# Interface mutations in a minibinder against pregnancy-specific beta-1-glycoprotein 3

Target, an Ig-like C2-type domain of human pregnancy-specific beta-1-glycoprotein 3: PKPSISSSNLYPREDMEAVSLTCDPETPDASYLWWMNGQSLPMTHSLQLSKNKRTLFLFGVTKYTAGPYECEIRNPVSASRSDPVTLN

Starting minibinder, 82 residues: SNEIGLSEAEKRAEYKRVFDGFLPTIKHMYKDRMAGGELSEEEVKNQLREFLVAFTIKAFGAGANKKLIEEVFDENFKLIKQ

This is the structural model for those sequences.
Amino acid sequence: PKPSISSSNLYPREDMEAVSLTCDPETPDASYLWWMNGQSLPMTHSLQLSKNKRTLFLFGVTKYTAGPYECEIRNPVSASRSDPVTLN
Amino acid sequence: SNEIGLSEAEKRAEYKRVFDGFLPTIKHMYKDRMAGGELSEEEVKNQLREFLVAFTIKAFGAGANKKLIEEVFDENFKLIKQ
């Protein structure tokens, strides 16, 4: 099934908040990949990944880090990418 | 914006507001990094302090006081562990 992205903060309106995005569903034995603006996730201090990469932590959402974000769930036989999500 | 002209008390209040806004996310990140057993509490604390300090300095610009930001973080770190 197609993954989806959920957000820990339904109202990330202030540039001074941190948000976590989670790639659902949790899929045993799969790997997770993240994309921002159609490209691989940039390596910045404001974007951090959980150990298993299923959760993306965003420190301070700005117009440049609002997305759109996509996550991808991969296993040895398939890969499936979410619809994009843009933070408000 | 900047903090030129703000008192120490006013700056501490602003830094606490930033801390509070980050708290739910920082708690999640703390739990995740501690669960692996690979990092000590002090190492995780230092990682989180570095992220919050860097953001707070960027957010407030001129007049931001790194030492005060660190003090506010350290004073409130117990809330992250809860």
């Amino acid at each position: 099934p197609k993954p989806s992205i959920s957000s820990s903060n339904l109202y990330p309106r202030e540039d001074m908040e941190a948000v976590s995005l989670t790639c659902d569903p949790e899929t045993p034995d799969a790997s997770y990949l993240w994309w921002m603006n159609g490209q691989s996730l940039p390596m910045t201090h404001s974007l951090q990944l959980s150990k298993n990469k299923r959760t993306l932590f965003l420190f301070g959402v700005t117009k440049y880090t609002a997305g759109p974000y996509e996550c991808e769930i991969r296993n040895p036989v398939s890969a499936s990418r979410s619809d994009p999500v843009t933070l408000n | 914006s900047n903090e030129i002209g703000l008192s120490e008390a006013e700056k501490r209040a602003e830094y606490k507001r930033v801390f509070d806004g980050f708290l739910p996310t920082i708690k999640h990140m703390y739990k995740d990094r501690m669960a692996g057993g690979e990092l000590s509490e002090e190492e995780v604390k230092n990682q989180l302090r570095e992220f919050l300090v860097a953001f707070t300095i960027k957010a407030f610009g001129a007049g931001a006081n790194k030492k005060l930001i660190e003090e506010v973080f350290d004073e409130n770190f117990k809330l992250i562990k809860q």

The site comprised a strand surface bearing target A18, Q48, F57 and F59, bordered by loops that included target D15 to E17, H45 and K51. The binder covered it with two helices and a loop. All structures and outcomes were computed predictions, and binding was never measured.

Each variant was built on and compared with the reference, the best design up to that point. Residues belong to the binder unless labelled as the target's.

## The helical face and its flanking loop

The first variant was V18Y+F22R+F51Y. In helix 1, V18 had rested against target M16, and F22 against target M16, E17, A18 and F59, while F51 in helix 2 met target Q48 and F59. Predicted binding was essentially unchanged, and the starting design was kept. R22 hydrogen-bonded to the target backbone and Y51 to target Q48, whereas Y18 only grazed target D15. The new polar contacts may have offset lost nonpolar packing.

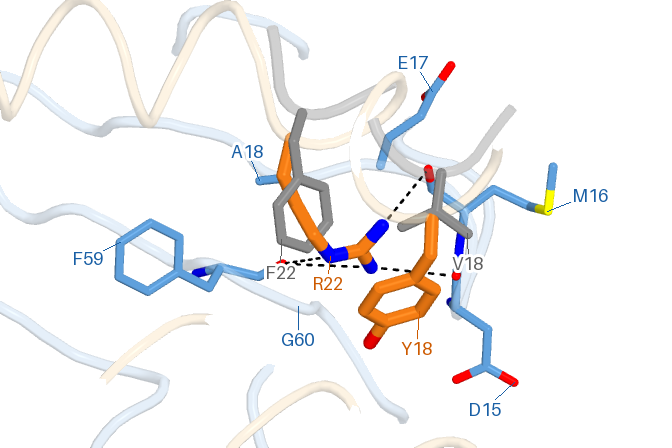
F22R and V18Y near target D15 to A18 and F59, with old side chains in gray, new ones in orange and target residues in blue. In every panel, a dashed line is a polar contact in that particular model; a bond that most other predictions lack is treated as absent in the text.

F22W+H28I+M29K changed F22 together with H28, which lay against target T55 and F57, and M29, which covered target Q48, F57 and F59. It ranked far lower and could not be placed reliably on the target. Crowding at position 22 or a charge beside the target's phenylalanines could have been responsible.

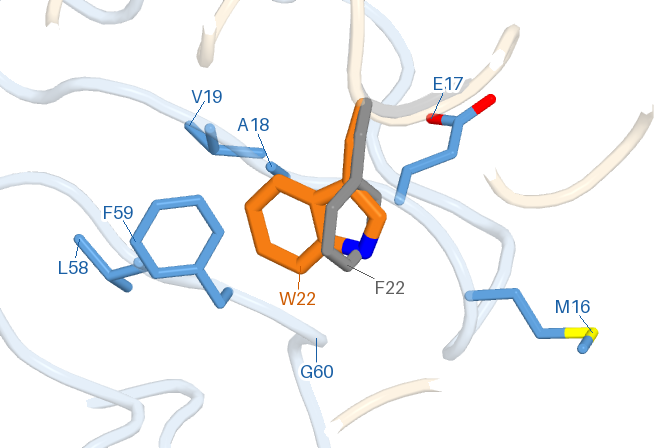
F22W laid onto the reference pose, near target M16 to V19 and F59.

In R17L+T25N+R33L, R17 had lacked a steady contact, T25 had hydrogen-bonded to the backbone of target A18, and R33 to target Q48. The combination was predicted to be severely damaging, and its binding mode was uncertain. Disruption of either hydrogen bond was a possible cause.

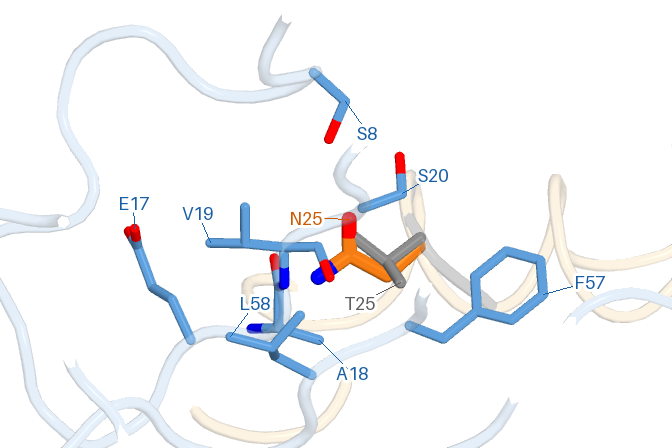
T25N overlaid on the reference pose, beside target A18, V19 and F57.

G36K+F55N replaced a loop glycine that skimmed target K51 and a helix 2 ring that contacted target D15, F59 and G60. Predicted binding was sharply reduced, with no dependable model of the complex. Repulsion between K36 and target K51 was plausible, although neither mutation was tested alone.

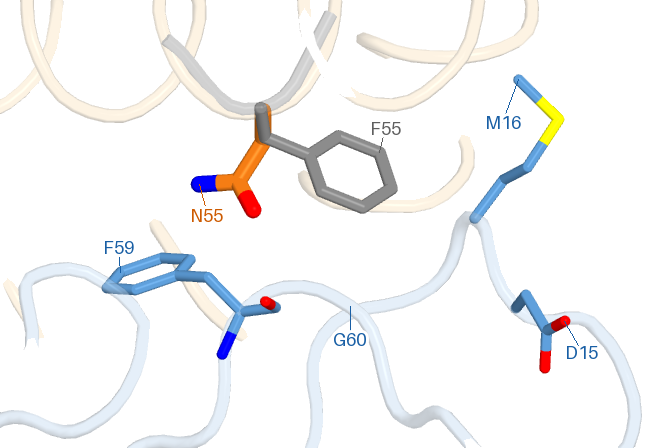
F55N superimposed on the reference pose, with target D15, M16, F59 and G60.

## Individual positions around target F59 and K51

F51I exchanged the ring lying against target Q48 and F59 for a smaller, branched side chain. This variant ranked far higher and became the reference. I51 kept both partners, F22 reached target G60, and the A35 backbone hydrogen-bonded to target K51. R33 switched its hydrogen bond from target Q48 to the backbone of target L49. These scattered changes suggested that isoleucine let the whole binder settle into a better fit.

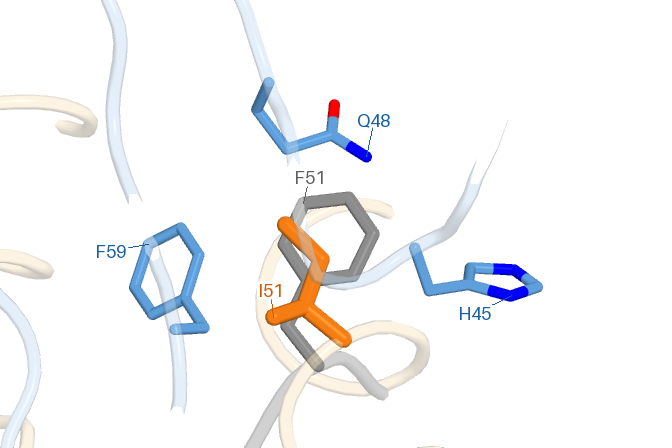
F51I beside target H45, Q48 and F59.

D32K reversed the charge of a helix 1 residue that touched target S50 and hydrogen-bonded to the backbone of target K51. The mutation was expected to reduce affinity greatly, and the binder's placement became uncertain. Lysine cannot accept a hydrogen bond as aspartate does, and it may also have been repelled by target K51.

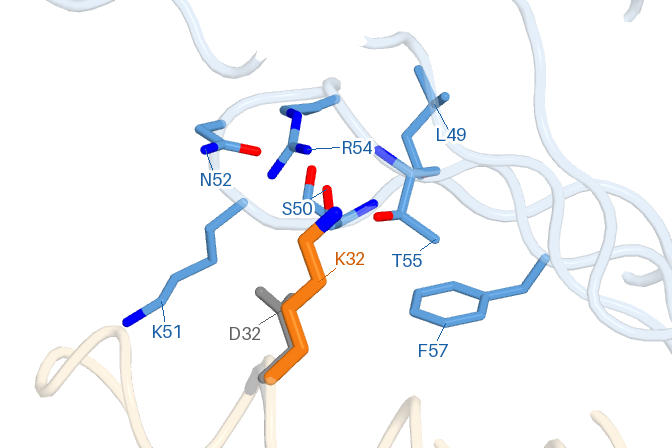
D32K laid onto the reference pose, near target S50, K51 and R54.

F22M put a flexible chain in place of the ring spanning target M16, E17, A18, F59 and G60. Predicted binding fell steeply. Of those partners, M22 retained only target F59, suggesting that the broad phenyl ring was needed to bridge the target's loop and strands.

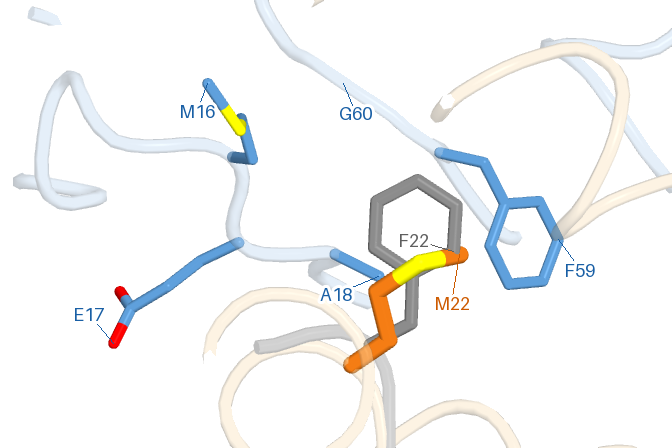
F22M among target M16, E17, A18, F59 and G60.

F55V shortened a residue whose packing was by then limited to target G60. It was predicted to be tolerated, without displacing the reference. V55 contacted target H45, S46 and F59 instead, so this ring appeared dispensable.

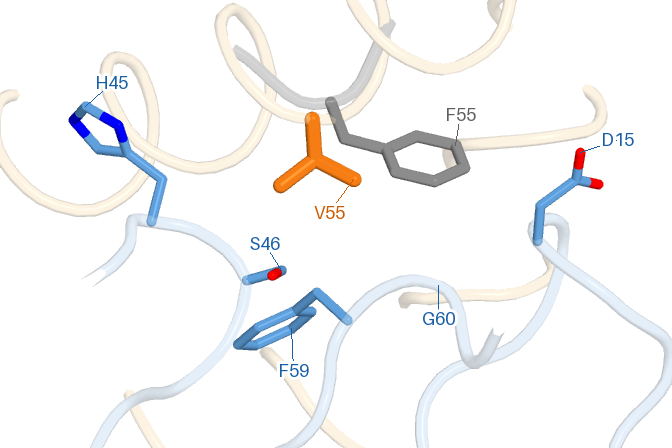
F55V with target H45, S46, F59 and G60.

## The aromatic patch and its rim

I26L+H28L altered helix 1 where I26 met target F59 and H28 met target F57. Predicted binding was improved, and both mutations were carried forward. L26 still lay against target F59, while L28 made only glancing contact with target S20 and F57. The contacts did not explain the gain.

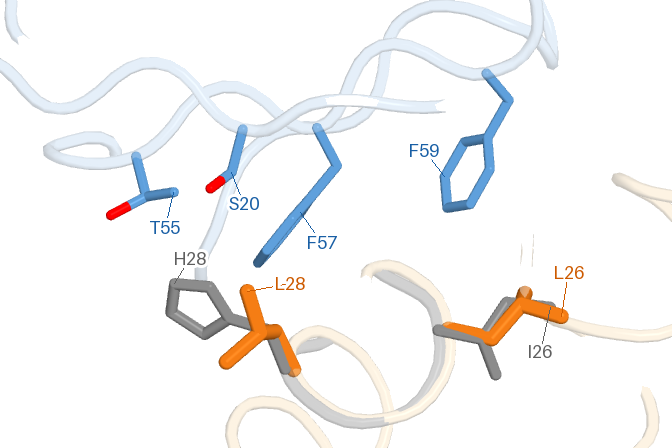
H28L and I26L opposite target S20, T55, F57 and F59.

E10Q+F55A+A59Q removed the ring next to target G60 and changed E10 and A59, neither of which had a steady partner. The variant ranked about level with the reference and was not retained. A55 just brushed target F59 and Q59 reached target D15, again suggesting little need for bulk at position 55.

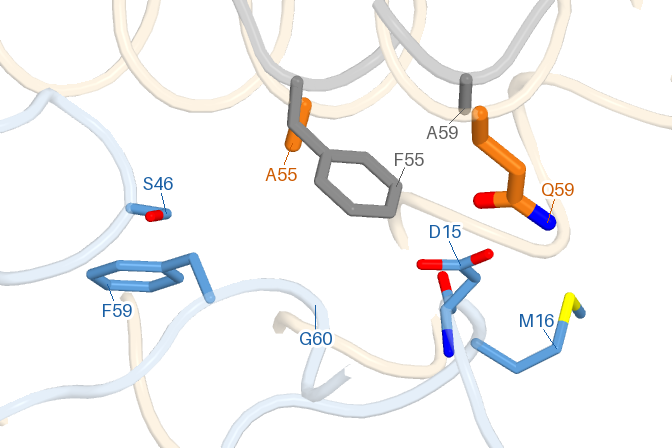
F55A and A59Q near target D15, F59 and G60.

G36D placed an acid at the loop position that lightly touched target K51. Predicted binding stayed much the same, so the reference stood. D36 formed a salt bridge with target K51, but the A35 backbone lost its hydrogen bond to that residue, perhaps an even trade.

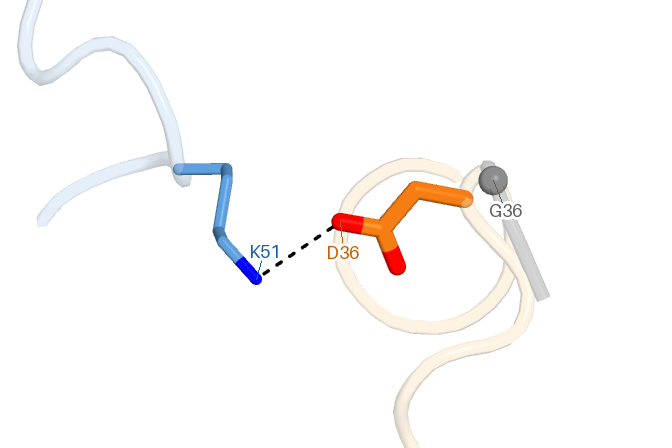
G36D next to target K51.

## Both helices and the bordering target loops

F22Y+D32H+A54E involved the ring over target E17, A18, F59 and G60, the aspartate at target S50 and K51, and an alanine against target H45. It was predicted to be highly damaging, and no trustworthy bound arrangement emerged. Positions 22 and 32 had each been sensitive to a single mutation, so either could have contributed.

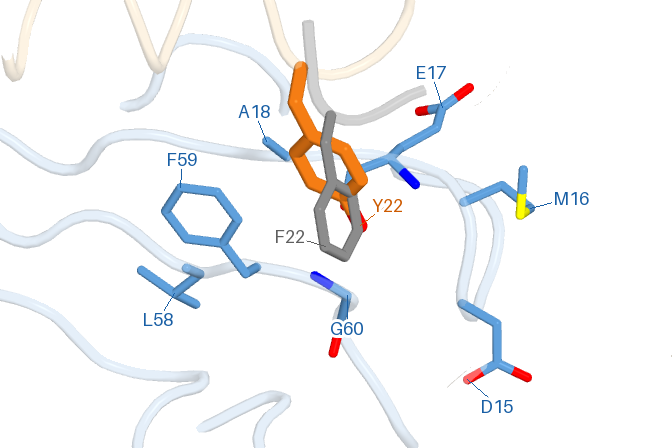
F22Y beside target D15 to A18, F59 and G60.

F22I+T25V+I51K changed the same ring, the threonine contacting target A18, F57 and F59, and the isoleucine at target Q48 and F59. The variant ranked far below the reference. Much of the packing persisted, and binder K51 hydrogen-bonded to the backbone of target H45. However, I22 no longer reached target G60, and V25 lacked the hydroxyl that had bonded to the backbone of target A18. These losses, or the cost of burying a charge, may have outweighed the new bond.

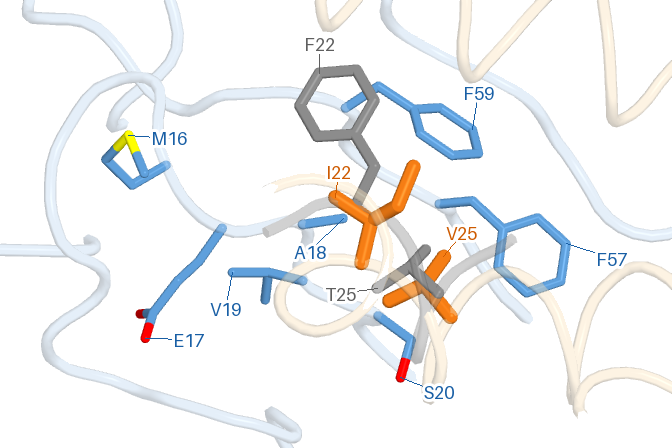
T25V and F22I facing target E17, A18, V19, F57 and F59.

In M29F+G36D+F55N, M29 had covered target Q48, F57 and F59, G36 had grazed target K51, and F55 had touched target G60. The combination was expected to enhance affinity and became the reference. F29 kept the methionine's partners, D36 made its salt bridge with target K51, and N55 hydrogen-bonded to target S46 and the backbone of target H45. Since G36D alone had been neutral, aromatic packing by F29 or the bonds from N55 probably contributed. F55N had also appeared in the low-ranking G36K variant, so that result did not reflect a general intolerance of asparagine.

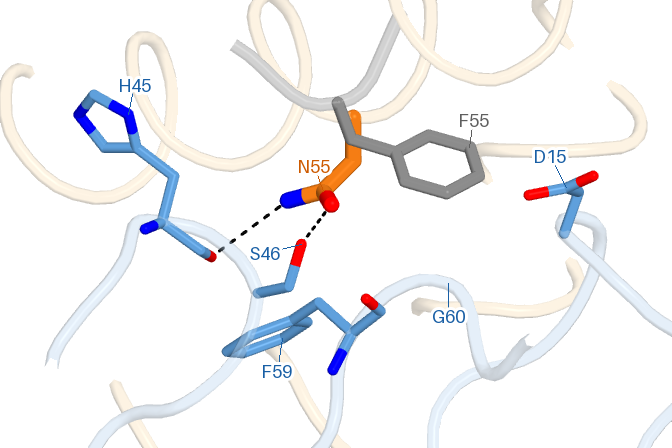
F55N near target H45, S46, F59 and G60.

L28I+F29W+N55D altered the leucine loosely adjoining target S20 and F57, the ring over target Q48, F57 and F59, and the asparagine bonded to target H45 and S46. Predicted binding was greatly reduced. W29 gained a hydrogen bond to target Q48, but T25 lost contact with target F57 and I51 with target Q48, as though the larger ring had displaced its neighbours. D55 kept a bond to target S46 but not to target H45, consistent with losing the amide donor.

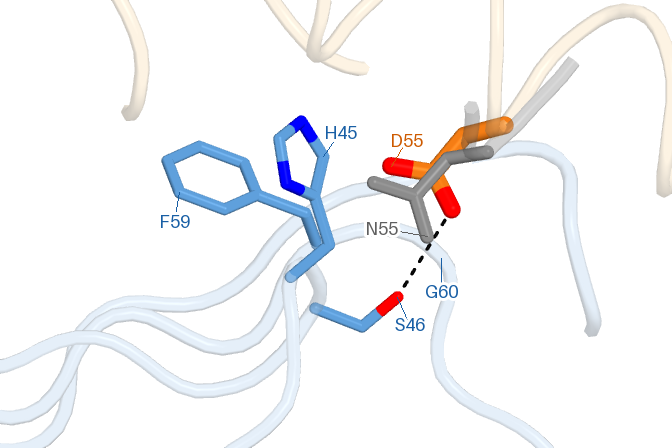
N55D with target H45, S46, F59 and G60.

G21Y+F22Y+I51D replaced a glycine that shared a backbone hydrogen bond with target A18, the adjacent ring over target M16 to A18, F59 and G60, and the isoleucine at target Q48 and F59. It ranked far lower, with no well-defined binding mode. Possible causes included obstruction of the close backbone approach, a poorly accommodated hydroxyl at position 22 and a buried acid at position 51.

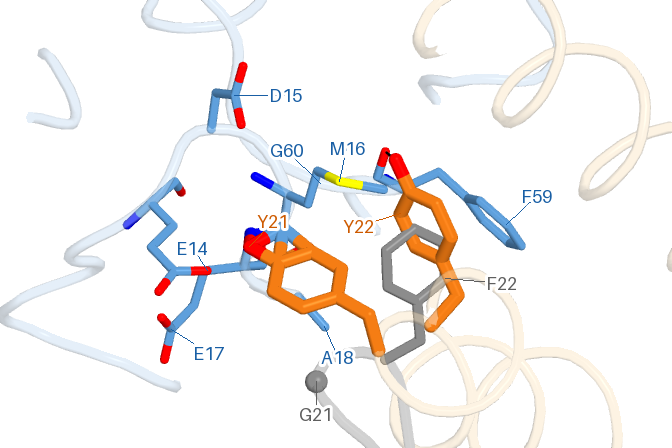
F22Y and G21Y near target M16, E17, A18 and F59.

## What the predictions favored at this site

The best design carried I26L+H28L+M29F+G36D+F51I+F55N and ranked far higher than the start, with a confidently predicted interface.

Final sequence: SNEIGLSEAEKRAEYKRVFDGFLPTLKLFYKDRMADGELSEEEVKNQLREILVANTIKAFGAGANKKLIEEVFDENFKLIKQ

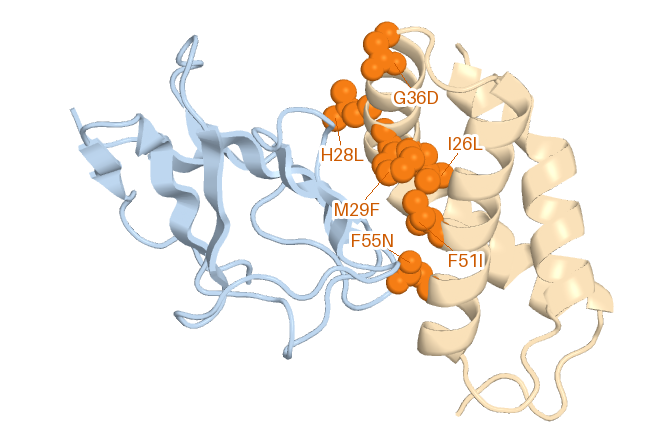
The final complex, with the target in pale blue, the binder in pale orange and side chains that differ from the start as orange spheres.

The predictions favored a closely fitted nonpolar cluster around target F59: phenylalanine at positions 22 and 29, an aliphatic residue at 26 and isoleucine at 51. Single mutations supported F22 and I51 most directly. Around this cluster, the preferred design hydrogen-bonded to the target backbone through G21, T25, D32, R33 and N55. Acids at 36 and 38 paired with target K51, although D36 alone brought no predicted gain. Position 55 accepted small side chains and needed no ring.

The clearest things to avoid were methionine at 22 and lysine at 32. On the less specific evidence of combined mutations, the predictions also disfavored larger rings at 22 or 29, bulk at 21, replacement of T25, charge at 29 or 51, lysine at 36 and aspartate at 55.